The target is a DUF7662 domain-containing protein from Bacillaceae.

Target sequence: MYNGKYYNLHEYLAKKKNEVSRLTLTLSEMEEIVGFKLPQSAYVYPAWWANENKGSHTHARSWLLAGWKTAEVKPGNQVTFFYYGN

Starting antibody Fv, numbered sequentially along each chain: VH: EVQLVESGGGLVQPGRSLRLSCTASGFDLGDYGISWVRQAPGKGLEWVAEIISGDGETHTEYAESVKGRFTISRDDSKSIVYLQMNSLRTEDTALYYCTRGTLTTGPRDRYKYYYMDVWGKGTTVTVSS VL: DIQMTQSPSSVSASVGDRVTITCRASQSIGSSLNWYQQKPGKAPKLLIYAASNLQSGVPSRFSGSGSGTDFTLTISSLQPEDFASYFCQQILNPPFTFGGGTKVEME

Predicted complex (target, then binder):
């Protein structure tokens, strides 16, 4: 169960698997979903989007625990998620 | 006015250590990426290291040539970024700039792009026997 | 790491000339490329971001083009104040490497 800062993204992706298995979002669309501006490192460092399931990386756990992984990252632009299952 | 001022450069022998400071004024240090970029005499620019705010944490990146020897850190309360340089080599001789990284602004940009908008005057590090 | 190869290393030109500088990335960087100008004894100044977007206050005689691996900075009509060194920088992924630079000299 995910209960961190990115809860709205987690819930969005948890529902989205019923519609699609692959989803591309602009970082602006991400901000609309989460309800706040992403940190500068999300725009600058592709590694911010890594599928890291350890530590306190609350953003990555939000999509991983919803059964999604990032596949393609264009920094400052967009991210593509794919449904992988739990 | 936005300003970055480097200090702590000097002459040191190979194998020794030196700590550079970059003092920021006119902006909140935690809202920007801060990088060190060096320029050897008569040579081009070399990106060295960066520290940037993430979600409740900071992130650092290093050029391969300095990994394991240099450490970038910051103290937001003092508005200072540090570059700790250990195991210095003659090829580390350069003018060291501190720079501020920012994202483009404005509603017309569908995407955001990163660039270095503010540079200090630099501090000179000379590594020589 | 992404290597940036910049050419030529220097160019001699006269006022009014068209000057072209190129950068090549070792892998595709999309449009994640910035161009900087550095005058002697000064820190670099941004000219172009995202390969082709002119920074505010930069004269329109400067332009950038390219995407992927091959990029060009063009000065359409060289002015006396354009004597400087020019650097590209990839901004796709750290380390944010620079090209080796191009020194534009007055003939």
């Amino acid at each position: 169960m995910y209960n961190g800062k990115y809860y709205n993204l987690h819930e969005y992706l948890a529902k989205k698997k019923n519609e699609v298995s692959r989803l591309t979002l602009t970082l602006s669309e991400m901000e609309e979903i989460v309800g706040f501006k992403l940190p500068q490192s999300a725009y600058v460092y592709p590694a911010w989007w890594a599928n890291e399931n350890k530590g306190s990386h609350t953003h990555a756990r939000s999509w991983l625990l919803a059964g999604w992984k990032t596949a393609e990252v264009k920094p400052g632009n967009q991210v593509t998620f794919f449904y992988y299952g739990n | 006015e936005v300003q970055l001022v480097e200090s702590g450069g000097g002459l040191v022998q190979p194998g020794r250590s030196l700590r550079l400071s970059c003092t920021a004024s006119g902006f909140d240090l935690g809202d920007y990426g801060i990088s060190w970029v060096r320029q050897a005499p008569g040579k081009g620019l070399e990106w060295v290291a960066e520290i940037i705010s993430g979600d409740g944490e900071t992130h650092t990146e290093y050029a391969e040539s300095v990994k394991g020897r240099f450490t970038i850190s910051r103290d937001d309360s003092k508005s200072i970024v540090y570059l700790q340089m250990n195991s210095l080599r003659t090829e580390d001789t350069a003018l060291y700039y501190c720079t501020r990284g920012t994202l483009t602004t404005g509603p017309r940009d569908r995407y955001k792009y990163y660039y270095m908008d503010v540079w200090g005057k630099g501090t000179t590090v000379t590594v020589s026997s | 790491d992404i290597q940036m190869t910049q050419s030529p290393s220097s160019v001699s030109a006269s006022v009014g000339d068209r000057v072209t500088i190129t950068c090549r990335a070792s892998q595709s960087i999309g449009s994640s490329l910035n161009w900087y100008q550095q005058k002697p004894g000064k820190a670099p100044k941004l000219l172009i971001y995202a390969a082709s977007n002119l920074q505010s206050g930069v004269p329109s005689r400067f332009s950038g083009s390219g995407s992927g691996t091959d990029f060009t900075l063009t000065i359409s009509s060289l002015q006396p104040e354009d004597f400087a060194s020019y650097f590209c920088q990839q901004i796709l992924n750290p380390p944010f490497t620079f090209g080796g630079g191009t020194k534009v000299e007055m003939e």

All structures and binding effects here are computed by a model rather than measured.

## Design 1

What does heavy-chain G54T/H59S do? Predicted binding is greatly reduced, so the starting design remains the template. In its CDR-H2, G54 grazes target P39 and S41, while heavy-chain H59 rests against target S41 and Y45. The variant cannot be placed reliably, but threonine may crowd a tight spot, and serine may give up useful ring contact.

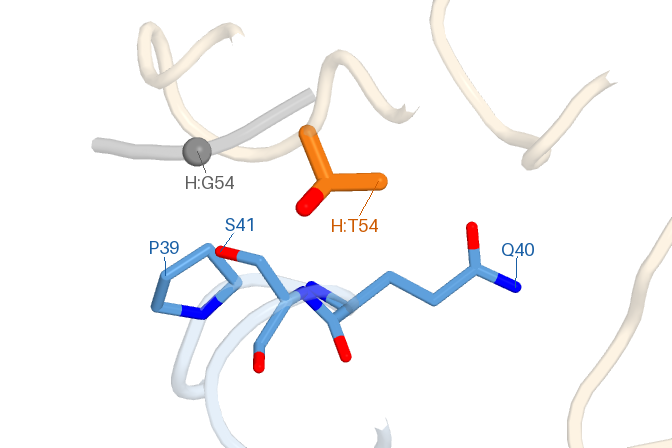
Heavy-chain G54T is overlaid on the template's pose near target P39, Q40 and S41, with the old residue gray, the new one orange and the target blue. Throughout, dashed lines are the polar contacts of just the one model drawn; the text goes by what most predictions agree on, which may be fewer bonds.

## Design 2

How does heavy-chain H59W fare with light-chain P94M? The pair is predicted to be deleterious and is dropped. Both original residues touch target Y45, one from CDR-H2 and the other from CDR-L3. The new pose is uncertain, though larger side chains may fit poorly around this tyrosine.

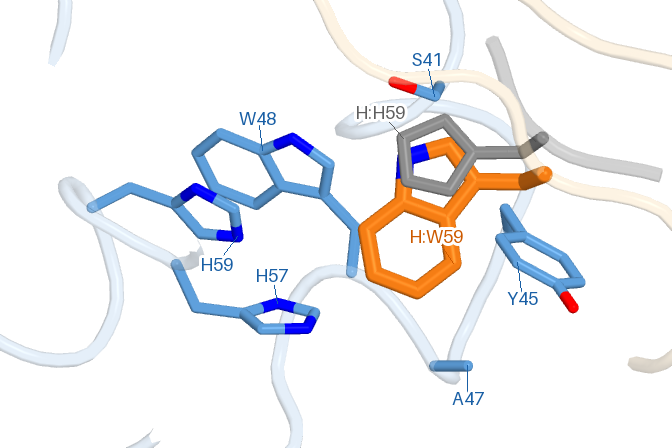
Heavy-chain H59W is shown with target residues including S41, Y45 and W48.

## Design 3

What happens with heavy-chain S53T/G54T/R110Q? Predicted affinity decreases sharply, and the template stays. Heavy-chain S53 makes backbone hydrogen bonds with target S41, while R110 in CDR-H3 only brushes target T26. No dependable pose emerges. Both designs containing G54T fare badly, hinting that this turn needs glycine's small size or flexibility, but that edit is never tested alone.

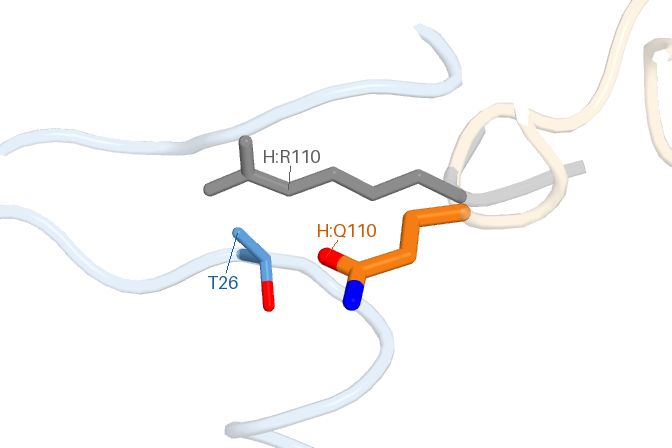
Heavy-chain R110Q is overlaid on the template's pose beside target T26.

## Design 4

What is the effect of heavy-chain G56E/K112W? It is expected to enhance affinity, and this design becomes the template. In CDR-H3, K112 lies against target Y43 and shares a backbone hydrogen bond with target G76. Tryptophan keeps the Y43 contact and makes a backbone hydrogen bond to target N77. Its broad ring plausibly suits the tyrosine better than a flexible lysine does. Heavy-chain position 56 has no lasting contact before or after, though it could contribute indirectly.

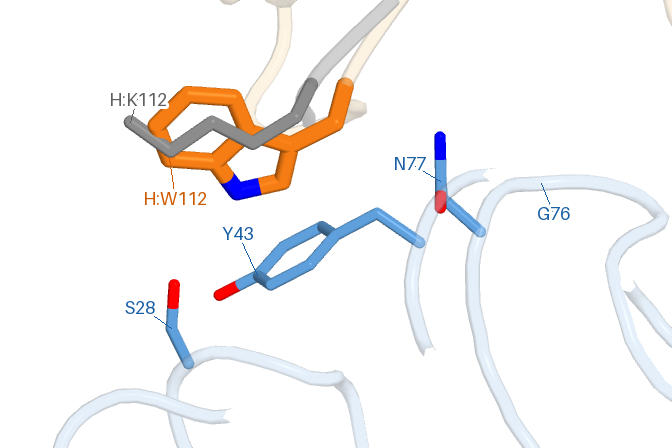
Heavy-chain K112W appears with target S28, Y43, G76 and N77.

## Design 5

How about heavy-chain H59E with light-chain P94Y? The combination is predicted to be severely damaging and is discarded. It replaces the histidine and proline that meet target Y45, and the model finds no convincing arrangement. Added charge on one side or bulk on the other could disrupt the tyrosine's pocket.

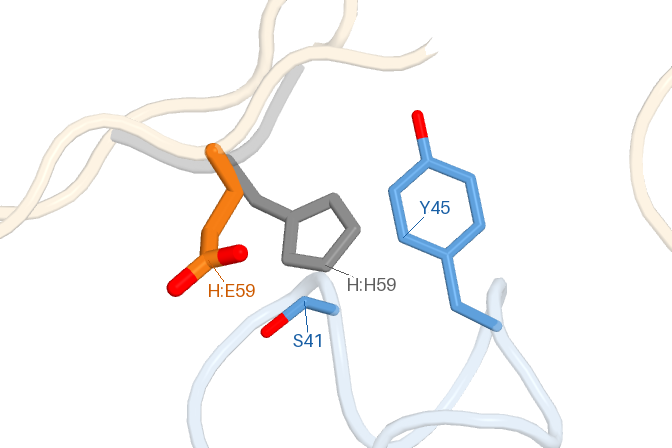
Heavy-chain H59E is laid onto the template's pose near target S41 and Y45.

## Design 6

Where does heavy-chain Y32H/I52Y/D55K lead? Predicted binding is much reduced, leaving the template as it is. Heavy-chain Y32 only skims target Q40, but I52 nestles among target Q40, S41, V44 and Y45. Heavy-chain D55 forms a salt bridge with target K5 and hydrogen bonds to target Y6 and H59. The new contacts are unresolved, but tyrosine may overfill the isoleucine's space, and lysine could repel K5.

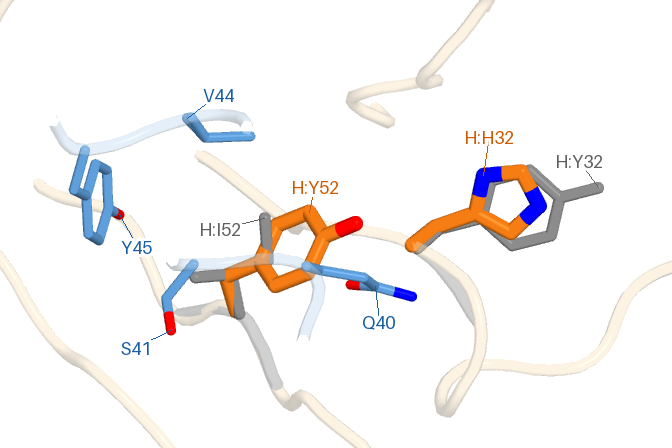
Heavy-chain Y32H/I52Y is overlaid on the template's pose with target Q40, S41, V44 and Y45.

## Design 7

What comes of heavy-chain W112F with light-chain N93D? Predicted affinity decreases, so neither edit is kept. Phenylalanine still meets target Y43, but touches target G76 and makes its backbone hydrogen bond there instead of to N77. Light-chain position 93 contacts target P46 either way. The smaller ring or the new negative charge may be responsible; the contacts do not settle it.

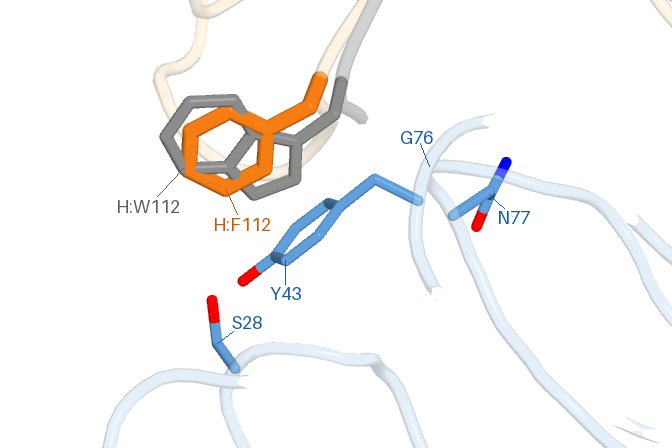
Heavy-chain W112F is shown beside target S28, Y43, G76 and N77.

## Design 8

How does heavy-chain G30T/S53D turn out? It is expected to reduce affinity and is set aside. In CDR-H1, T30 turns a glancing contact with target Q40 into a backbone hydrogen bond. Heavy-chain D53 retains the bonds to target S41 but loses serine's contact with Q40. Elsewhere, heavy-chain D55 gains contact with target W48, and light-chain L92 with target P75. These changes do not readily explain the result, though shielding an aspartate from water could be costly.

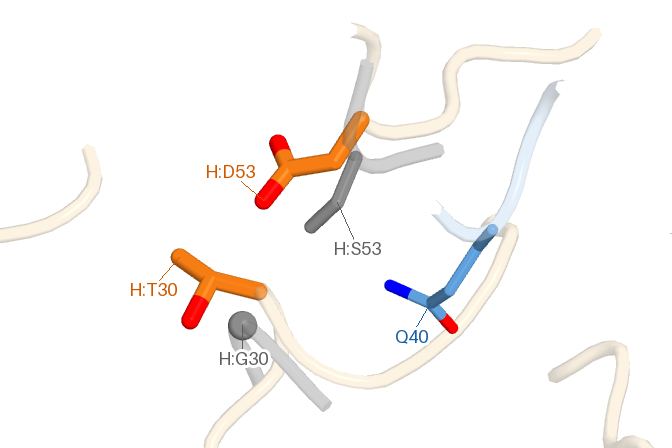
Heavy-chain G30T/S53D is drawn with target Q40.

## Design 9

What does light-chain L92D/P94L bring? It is predicted to be strongly deleterious, and the template holds. In CDR-L3, L92 lightly touches target V44, P46 and K74, while P94 sits against target Y45. The variant has no trustworthy pose. Aspartate may suit the partly nonpolar surroundings poorly, or losing proline may loosen the loop.

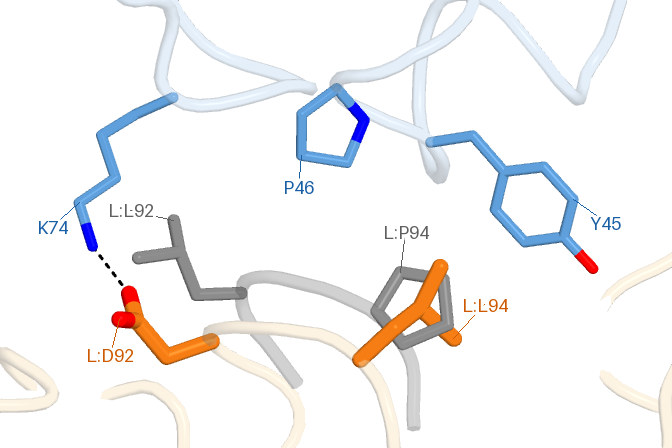
Light-chain L92D/P94L appears with target Y45, P46 and K74.

## Design 10

What if heavy-chain T105K/Y111Q is combined with light-chain S32R? Predicted binding is improved, and all three edits enter the template. In CDR-L1, S32 has no stable contact, whereas the longer arginine hydrogen bonds to the backbone of target P75. Light-chain L92 also settles against that proline. Heavy-chain Q111 keeps tyrosine's contact with target N77 but not G76, and heavy-chain position 105 stays unengaged. The new hydrogen bond is a plausible cause, though the edits are not separated.

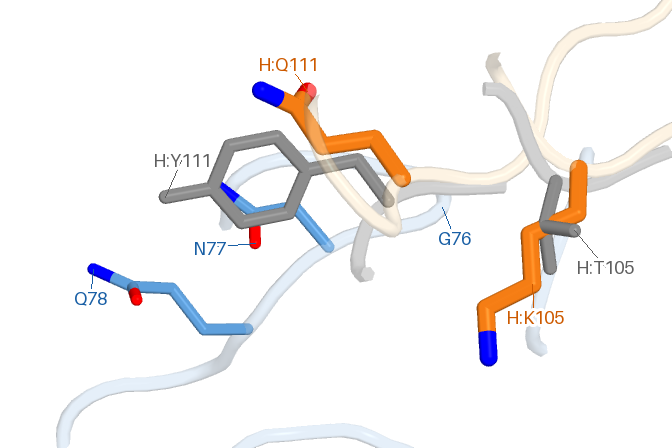
Heavy-chain T105K/Y111Q is shown with target G76, N77 and Q78.

## Design 11

How does heavy-chain E50Q/L103I perform with light-chain R32K? Predicted affinity decreases steeply, and the edits are dropped. In the template, heavy-chain E50 hydrogen bonds to target Y45, heavy-chain L103 lies against target Y43 and V44, and light-chain R32 reaches target P75. The swaps look conservative, yet the model cannot settle on a pose. Exact charge, branching or reach may matter at one or more of these sites.

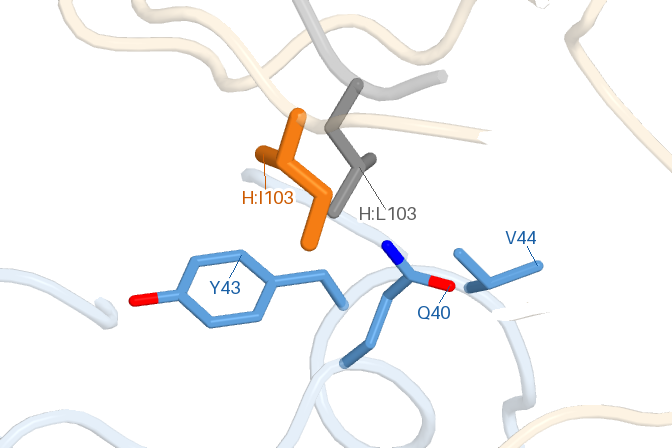
Heavy-chain L103I is drawn near target Q40, Y43 and V44.

## Design 12

What follows from heavy-chain G33L/L103Y? The pair is predicted to be highly damaging and is not retained. G33 in CDR-H1 just reaches target Q40, and L103 in CDR-H3 meets target Y43 and V44. Both edits add bulk, so crowding is a reasonable guess, with no reliable structure to confirm it.

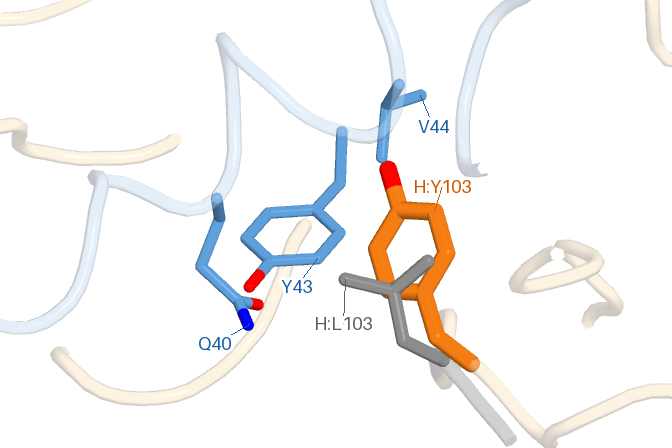
Heavy-chain L103Y is laid onto the template's pose beside target Q40, Y43 and V44.

## Design 13

How does the template respond to heavy-chain G33L/E50F/D55Y? Predicted binding is drastically reduced, so it stays unchanged. Besides enlarging the glycine near target Q40, the edits remove the acidic groups that bond to target Y45, K5 and Y6. The resulting placement is unclear, but neutral rings cannot replace the salt bridge to K5 and may be too large.

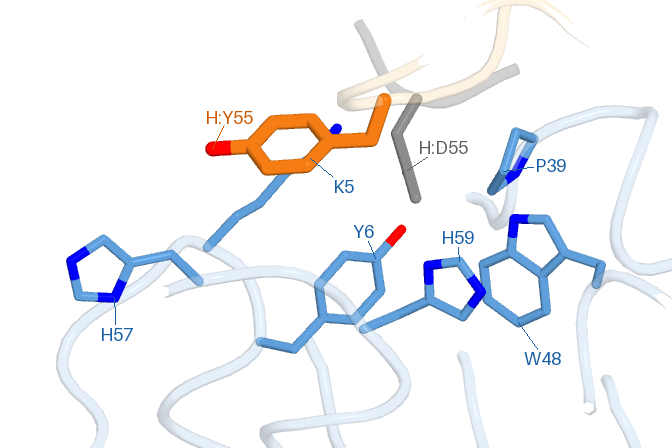
Heavy-chain D55Y appears with target residues including K5, Y6 and P39.

## Design 14

What about heavy-chain G33H/E50D? It is expected to reduce affinity greatly and is discarded. The bound geometry is again uncertain. Histidine may not fit where glycine approaches target Q40, and aspartate keeps glutamate's charge but may fall short of target Y45.

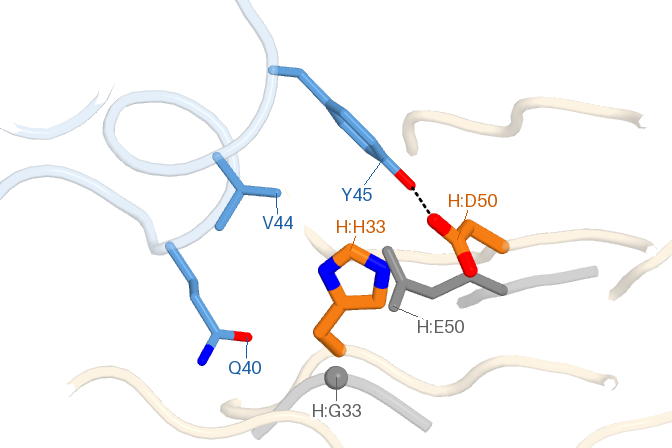
Heavy-chain G33H/E50D is shown with target Q40, V44 and Y45.

## Design 15

What results from heavy-chain R108S/Q111R with light-chain R32A? The set is predicted to be deleterious, and the template stands. Heavy-chain position 108 remains unengaged, position 111 still touches target N77, and heavy-chain H59 gains contact with target W48. Alanine, however, loses the hydrogen bond to target P75. This supports a role for light-chain R32 without isolating it.

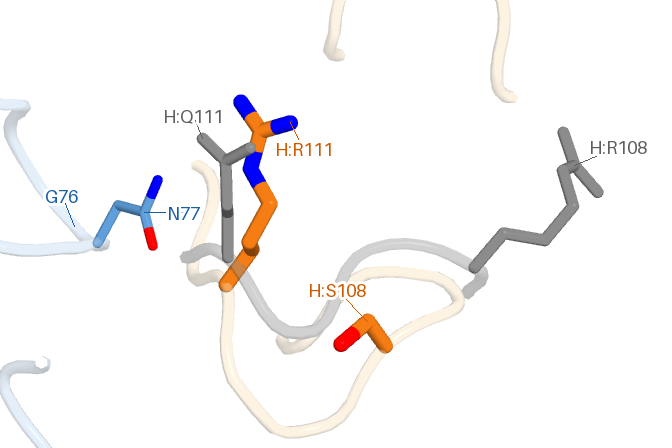
Heavy-chain R108S/Q111R is drawn with target G76 and N77.

## Design 16

What does heavy-chain Y32Q do alongside light-chain L92W? Predicted affinity increases, and both edits are kept. Where leucine touches target P75, tryptophan spans both K74 and P75, probably covering more nonpolar surface. Heavy-chain position 32 retains its backbone hydrogen bond to target Q40. Elsewhere, heavy-chain E57 gains a hydrogen bond to target S56 and light-chain R32 meets target G76, while heavy-chain L103 loses contact with target V44. Either edit could contribute.

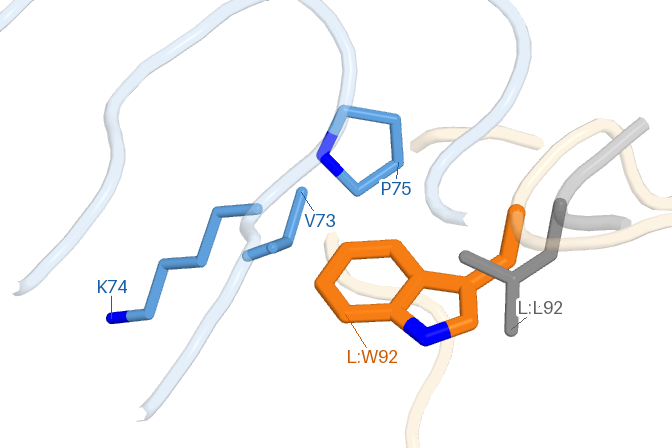
Light-chain L92W appears beside target V73, K74 and P75.

## What the target wants

Design 16 is the best overall, with predicted binding greatly improved over the start and a confidently modelled interface. It carries heavy-chain Y32Q/G56E/T105K/Y111Q/K112W and light-chain S32R/L92W.

Final sequence: VH: EVQLVESGGGLVQPGRSLRLSCTASGFDLGDQGISWVRQAPGKGLEWVAEIISGDEETHTEYAESVKGRFTISRDDSKSIVYLQMNSLRTEDTALYYCTRGTLTKGPRDRQWYYYMDVWGKGTTVTVSS VL: DIQMTQSPSSVSASVGDRVTITCRASQSIGSRLNWYQQKPGKAPKLLIYAASNLQSGVPSRFSGSGSGTDFTLTISSLQPEDFASYFCQQIWNPPFTFGGGTKVEME

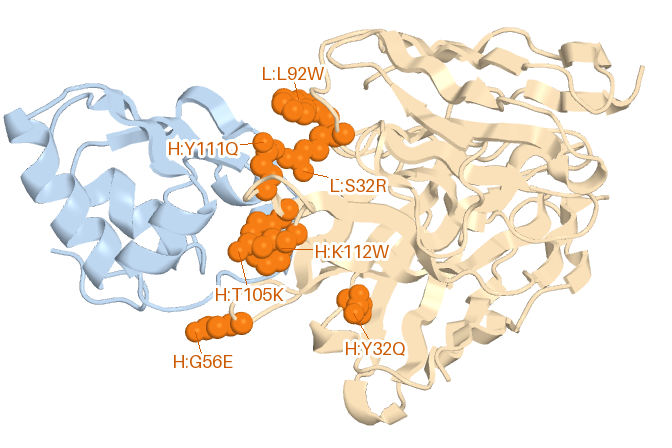
The final complex shows the target in pale blue and the binder in pale orange, with side chains that differ from the start as orange spheres.

The predictions favor preserving the close fit around target S41, V44 and Y45. That means heavy-chain E50 as a hydrogen bond acceptor, aliphatic I52, small S53 and the rings of H59 and Y114, together with nonpolar light-chain P94 and F96. They also favor acidic heavy-chain D55 facing target K5, and heavy-chain L103 against target Y43.

The room for improvement appears to lie around target Y43 and K74 through N77. Here the preferred designs have tryptophans at heavy-chain 112 and light-chain 92, and a long hydrogen bond donor, arginine, at light-chain 32.

The predictions disfavor designs that enlarge heavy-chain G33 or G54, replace heavy-chain E50, D55, H59 or L103, or remove light-chain P94. Since every design changes several residues, these preferences are firmer for the combinations than for any single edit.